Engineer: The site on the bacterial CysO-cysteine peptidase poses a mixed chemical problem: exposed hydrophobic side chains lie among lysines and an arginine, with acidic residues and open backbone groups nearby. A binder has to cover the greasy parts without leaving polar groups buried and unpaired.

The target sequence is MLTMKKADYEKILAHAKENLPEEACGLIAGTKDGDKKIIEKVYLLENVDHTNEHFSMNPKEQLAAVKDMRANKLVPLGNWHSHPESPSRPSEEDKRLAYDPTVNYLILSLMDMDQPVLKAFDIDKEKNVTIEELVIQ

The starting minibinder, 66 residues long, is MKKYLYKGERAEAIFTEEEYKKILKDFGVDEDDYIIFDYLDPNKKENYLAIPDEDGNPYPSAFKEI

Structure prediction before any mutation:
Amino acid sequence: MLTMKKADYEKILAHAKENLPEEACGLIAGTKDGDKKIIEKVYLLENVDHTNEHFSMNPKEQLAAVKDMRANKLVPLGNWHSHPESPSRPSEEDKRLAYDPTVNYLILSLMDMDQPVLKAFDIDKEKNVTIEELVIQ
Amino acid sequence: MKKYLYKGERAEAIFTEEEYKKILKDFGVDEDDYIIFDYLDPNKKENYLAIPDEDGNPYPSAFKEI
Repeated sequence: MLTMKKADYEKILAHAKENLPEEACGLIAGTKDGDKKIIEKVYLLENVDHTNEHFSMNPKEQLAAVKDMRANKLVPLGNWHSHPESPSRPSEEDKRLAYDPTVNYLILSLMDMDQPVLKAFDIDKEKNVTIEELVIQ
Repeated sequence: MKKYLYKGERAEAIFTEEEYKKILKDFGVDEDDYIIFDYLDPNKKENYLAIPDEDGNPYPSAFKEI
């Protein structure tokens, strides 16, 4: 189970909307207690691919986020990205590039701007996809 | 001249040795503090050096000399 503060969700949503029609992306970090994962901080990064269909994060921004995680004693919990025109589900490329089965992959769909959909996914080494419970509070 | 391949979450770059050493200094880590892991490479045959957290677990930010 993953928890996210409503304020952090709103940051992700705003960043994703500001980057339309491109995919937006970033990182999530926090704490773990068994199966519970608490997102304490979200990071909003540049998509250096500048496309609506795939993303790559700016490496120097990612290093700065990792430094911030260390300074705040936060554990990396995964990444997030947006789908401007498709549902919240991993693409074949998202699955192929999901190398870490211990983290969550969050996808925000903006295909309906009035009804954004954020889901968290587990992707294992065999590329099986399951939905992780996400609670925004 | 030495170059370092950076591998992170959906992120990749080639850094010069000067850039790499500046990153290490900026993080306040020694190369002996790095941990070896393969989760960014499904092959498990390549040794990347990752920046550890306080518990010795890797951040998703790893380097390899090329």

Analyst: All complexes here are modeled, and all binding outcomes are predictions drawn from them, not measurements. Initially, binder F27 and Y59 lie against the target helix running through L63, V66 and R70, while the binder loop carrying E9 and R10 reaches toward target N79 and D94. Substitutions always refer to the binder, and each trial is made on, and compared with, the best design so far, the template.

Engineer: What comes of R to L at position 10 with S to M at position 61?

Analyst: Predicted binding is far weaker, so the template stays. Leucine still touches target F55 and L97, but the salt bridges to E93 and D94 and the hydrogen bonds to F55 and M57 vanish. The strand methionine adds contact with target L63, which apparently cannot compensate.

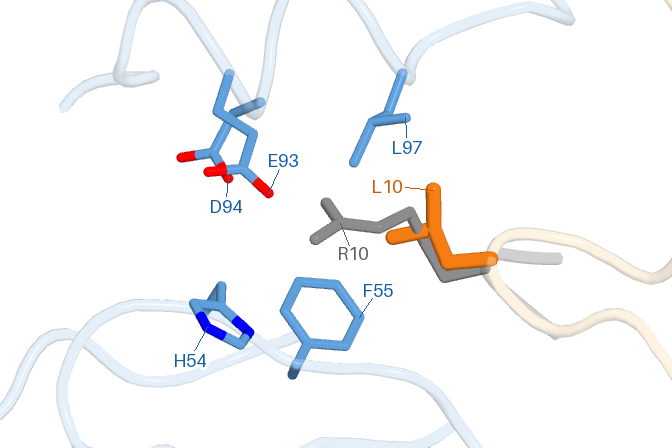
R to L at position 10, with the old side chain gray, the new one orange, and target residues including F55, E93, D94 and L97 blue. Throughout, dashed lines are the polar contacts of just the one model drawn; a bond that most other predictions lack is treated as absent in the text.

Engineer: How about E to W at position 12, F to W at position 27 and P to G at position 58?

Analyst: This trial underperforms in silico. In the binder helix, W27 keeps phenylalanine's partners, while positions 12 and 58 hardly engage the target. Binder Y59 loses its hydrogen bond to target L74, though which substitution causes that is unclear.

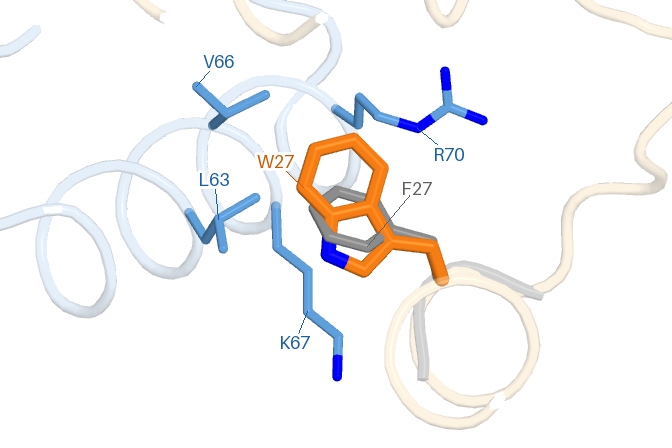
F to W at position 27, beside target L63, V66, K67 and R70.

Engineer: And Y to L at position 34 alone?

Analyst: It scores above the template and replaces it. Neither side chain at this loop position has a lasting contact with the target, so the contacts do not explain the gain.

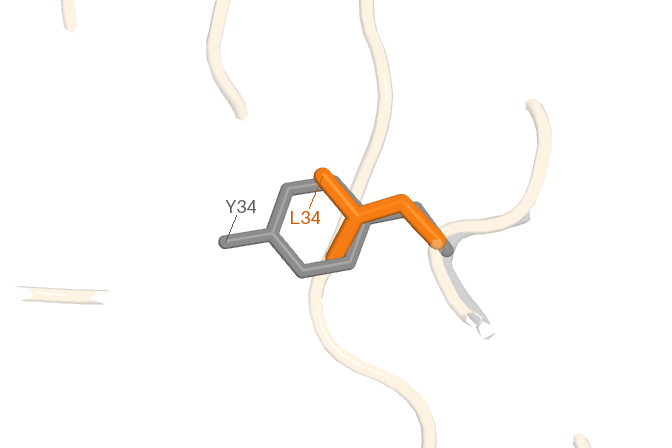
Y to L at position 34, with no target residue near enough to draw.

Engineer: Next, A to S at position 11, V to L at position 29 and Y to P at position 39?

Analyst: Predicted binding is stronger, and all three carry forward. On a binder strand, serine's hydroxyl adds a hydrogen bond to the backbone of target M57. The longer leucine rests against target R70, which valine only grazes. Proline gives up tyrosine's contact with target D100. The new contacts plausibly help, but neither is tested alone.

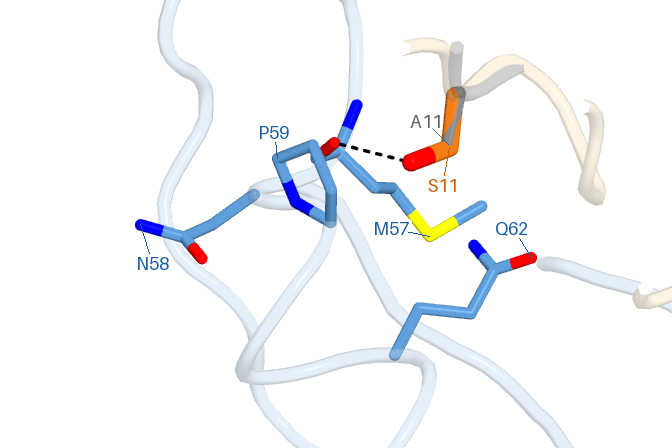
A to S at position 11, near target M57, N58, P59 and Q62.

Engineer: What about F to L at position 27, L to V at position 29 and F to N at position 63?

Analyst: The set scores far below the template. The binder sits differently, with L27 lacking the ring's contacts to target V66 and R70, and V29 moving from target R70 to K67. Binder N63 has no stable partner. Shrinking two neighboring hydrophobic side chains may leave the target helix poorly covered.

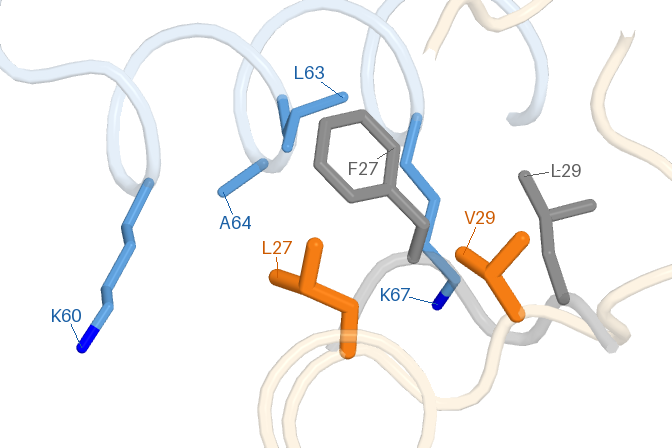
F to L at position 27 and L to V at position 29 near target K60, L63, A64 and K67, with the old binder laid onto the new pose.

Engineer: Take E to F at position 19, I to H at position 51 and D to V at position 53.

Analyst: By the model, that design is much less likely to bind. The new helix phenylalanine reaches target K60, but both loop positions lose their light contact with target R70. The binder also moves, separating its E9 from target L27 and its L29 from target R70.

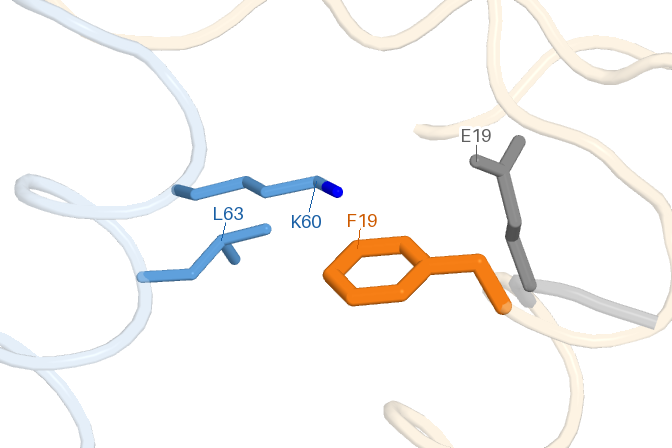
E to F at position 19, with target K60 and L63.

Engineer: How do L to E at position 40 and S to A at position 61 fare?

Analyst: They outperform the template in silico, and both join it. Binder E40 lies against target Y99 as leucine does, and binder A61, like serine, only brushes the target helix. Binder R10 even loses its salt bridge to target E93, so the contacts offer no clear reason.

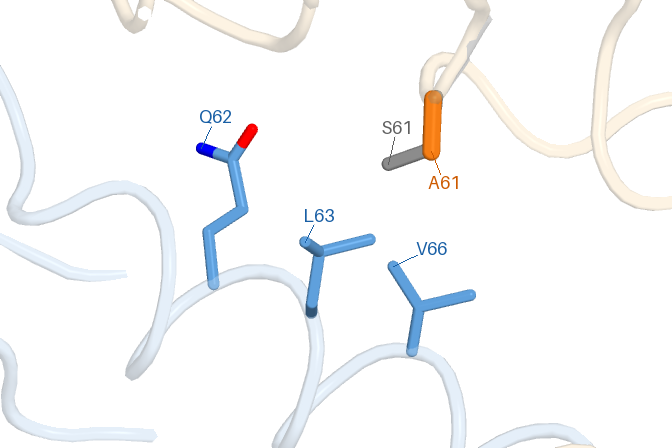
S to A at position 61, facing target Q62, L63 and V66.

Engineer: What does R to E at position 10 do by itself?

Analyst: It is computed to be unfavorable. The backbone pairing with target M57 survives, but the D94 salt bridge, F55 hydrogen bond and L97 contact go. A carboxylate probably suits this acidic patch poorly, and cannot donate hydrogen bonds as arginine does.

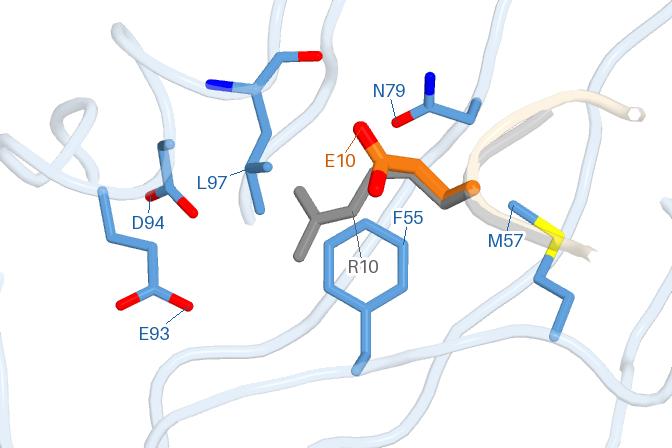
R to E at position 10, among target F55, M57, E93, D94 and L97.

Engineer: Consider L to V at position 29, P to Y at position 39 and P to I at position 52.

Analyst: Predicted binding is weaker. Valine again falls almost out of reach of target R70, a possible cause. Position 39 only skims target Y99 either way, and loop position 52 keeps its backbone hydrogen bond to target R70.

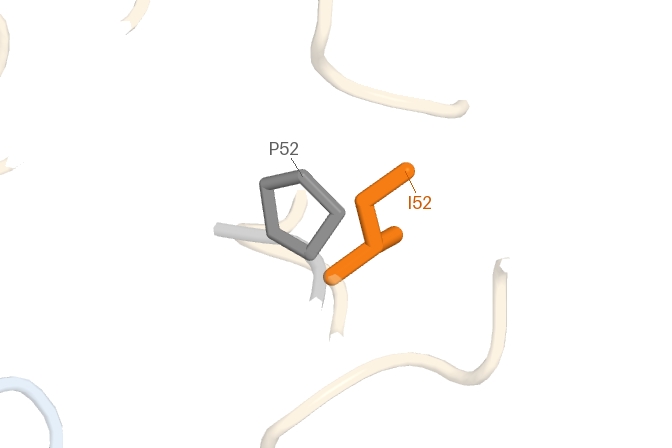
P to I at position 52, with no target residue close enough to show.

Engineer: And Y to R at position 59 with A to V at position 61?

Analyst: The pair scores below the template. Arginine gains a salt bridge to target D100 but abandons tyrosine's contacts with V66, M69 and R70 and its hydrogen bonds to the target backbone. Valine sits more closely against target L63 and V66. Those gains seem not to replace the ring's broad coverage.

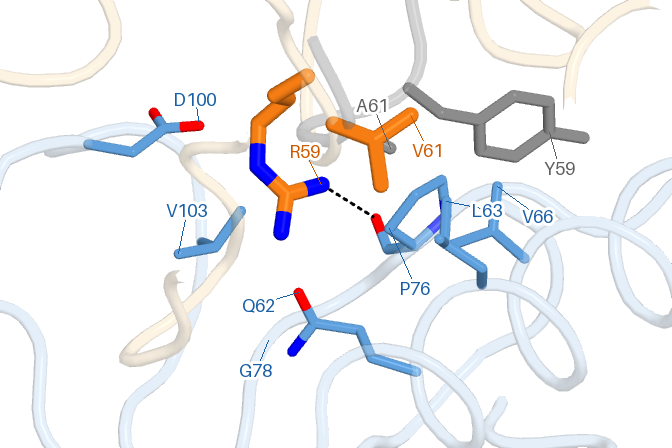
Y to R at position 59 and A to V at position 61, with target L63, V66, P76 and D100.

Engineer: What follows from Y to V at position 6 and P to W at position 52?

Analyst: The design underperforms heavily in silico. On the first binder strand, valine keeps contact with target P59 but loses L63 and the hydrogen bond to Q62. Tryptophan preserves the backbone bond to target R70. The binder repositions, and its E9 leaves target L27 and N79 for Y99 and Y105. Either substitution could drive that.

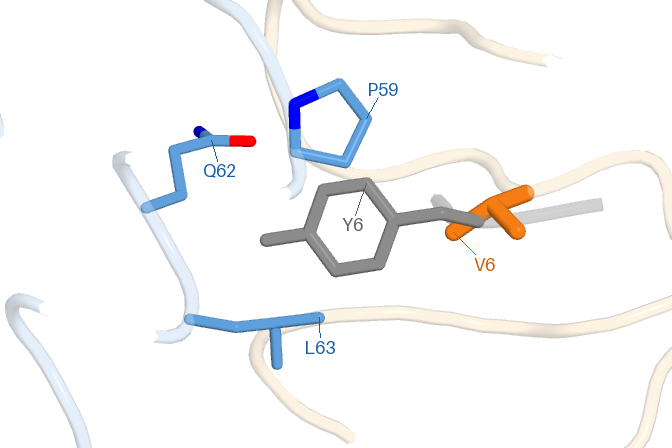
Y to V at position 6, beside target P59, Q62 and L63.

Engineer: How about D to K at position 26, F to R at position 27 and E to N at position 54?

Analyst: Predicted binding is much weaker, and the binder cannot be placed reliably, so its new contacts are unknown. In the template, F27 covers the target helix and E54 pairs with target K73. Removing both while adding positive charge near target K67 and R70 plausibly trades attraction for repulsion.

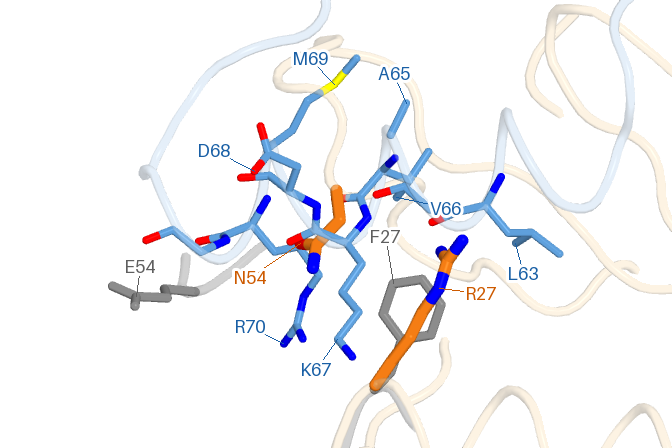
F to R at position 27 and E to N at position 54, laid onto the earlier design's pose near target L63, V66, K67 and R70.

Engineer: Now R to E at position 10, I to H at position 23 and P to I at position 52?

Analyst: Together they score far below the template. Glutamate again forfeits the salt bridge to target D94, while histidine and isoleucine retain the old contacts. The drop is larger than with glutamate alone, perhaps because a polar histidine suits target L63 poorly, though position 52 may contribute.

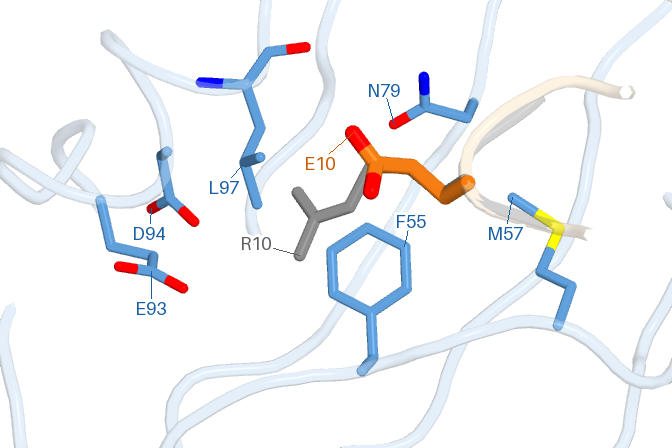
R to E at position 10, with target F55, M57, N79, D94 and L97.

Engineer: What of E to K at position 9 and R to K at position 10?

Analyst: The model makes this design less likely to bind. Binder K9 exchanges a hydrogen bond to target N79 for a salt bridge to D100. Binder K10 keeps most of arginine's contacts but misses target D94, suggesting that positive charge alone does not secure that pairing.

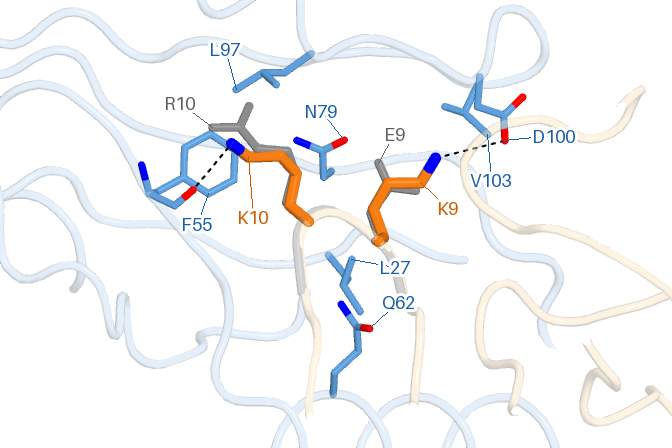
E to K at position 9 and R to K at position 10, near target L27, F55, N79, L97 and D100.

Engineer: Then E to I at position 40, N to E at position 43 and Y to S at position 59?

Analyst: The combination is computed to be unfavorable. Position 40 still meets target Y99, and position 43 stays off the interface. Serine is the likeliest cause, being too short to reproduce tyrosine's coverage or its hydrogen bonds to the backbone of target R70 and L74.

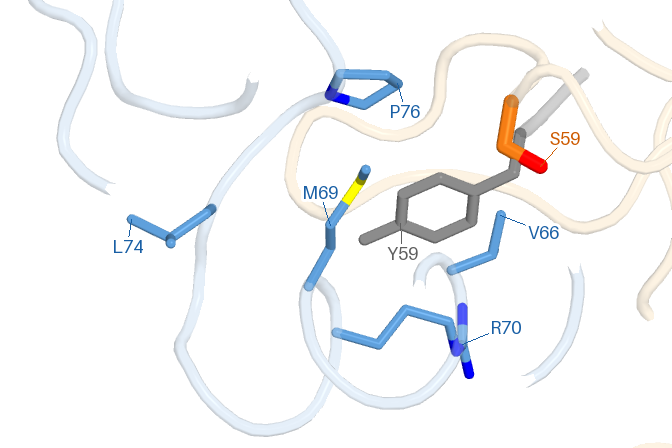
Y to S at position 59, beside target V66, M69, R70, L74 and P76.

Engineer: How does R to Y at position 10 do with L to I at position 29?

Analyst: It underperforms in silico. Tyrosine adds contacts with target N79 and Y105 and bonds to the D94 backbone, but forms no salt bridge. Isoleucine scarcely reaches target R70, and binder E9 ends up near the like-charged target D100. Any of these drawbacks could matter.

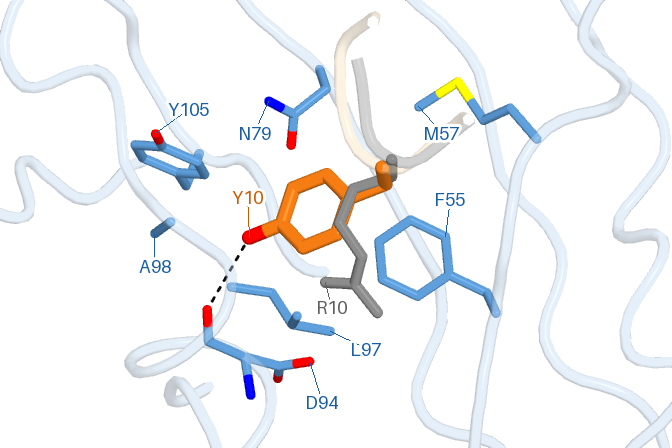
R to Y at position 10, among target F55, N79, D94, L97 and Y105.

Engineer: And G to S at position 8 with E to G at position 9?

Analyst: Predicted binding is far weaker. Serine gains a hydrogen bond to target Q62, but glycine loses glutamate's hold on L27, Q62 and N79. Binder R10 also loses its backbone pairing with target M57, which suggests that the whole loop is disturbed.

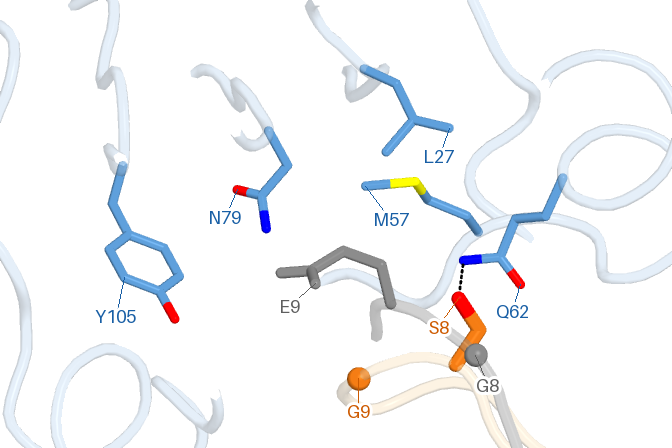
G to S at position 8 and E to G at position 9, with target L27, M57, Q62 and N79.

Engineer: What about D to E at position 26?

Analyst: It scores about level with the template, which stays. This helix position bonds to target K67 through its backbone, so a longer acidic side chain presumably changes little.

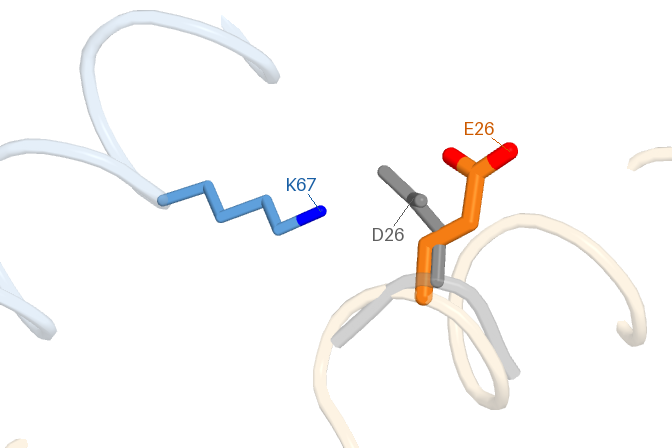
D to E at position 26, next to target K67.

Engineer: Which design is best overall?

Analyst: The template from the seventh trial, whose predicted binding is far stronger than the starting design's. It carries A to S at position 11, V to L at position 29, Y to L at position 34, Y to P at position 39, L to E at position 40 and S to A at position 61.

Its sequence is MKKYLYKGERSEAIFTEEEYKKILKDFGLDEDDLIIFDPEDPNKKENYLAIPDEDGNPYPAAFKEI

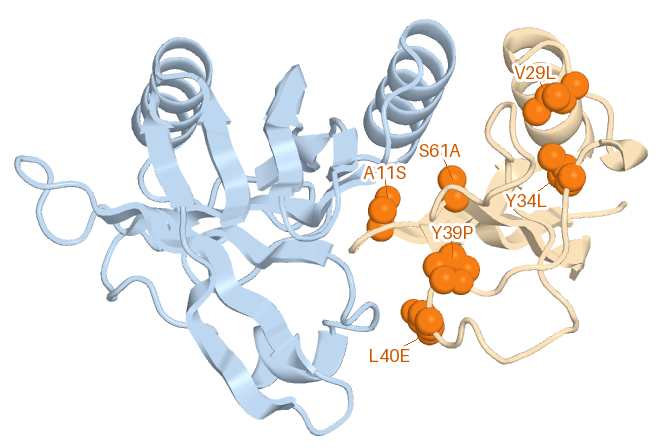
The whole final complex, with the target pale blue, the binder pale orange, and side chains that differ from the start as orange spheres.

Engineer: So what does this target want from a binder?

Analyst: The predictions favor aromatic and hydrophobic cover along the target helix from P59 to R70, supplied by binder Y6, F15, I23, F27, L29 and Y59, with both tyrosines also forming hydrogen bonds. Beside that, they favor a well-matched polar stretch: binder E9 toward target N79, arginine at position 10 for target D94, and binder S11 against the backbone of target M57. An acid at position 54 complements target K73.

They disfavor replacing binder R10, shrinking the side chains at positions 6, 9, 27, 29 or 59, and bringing positive charge toward target K67 and R70, although most of that evidence comes from grouped substitutions. In these models, a new contact tends not to repay the loss of an established one.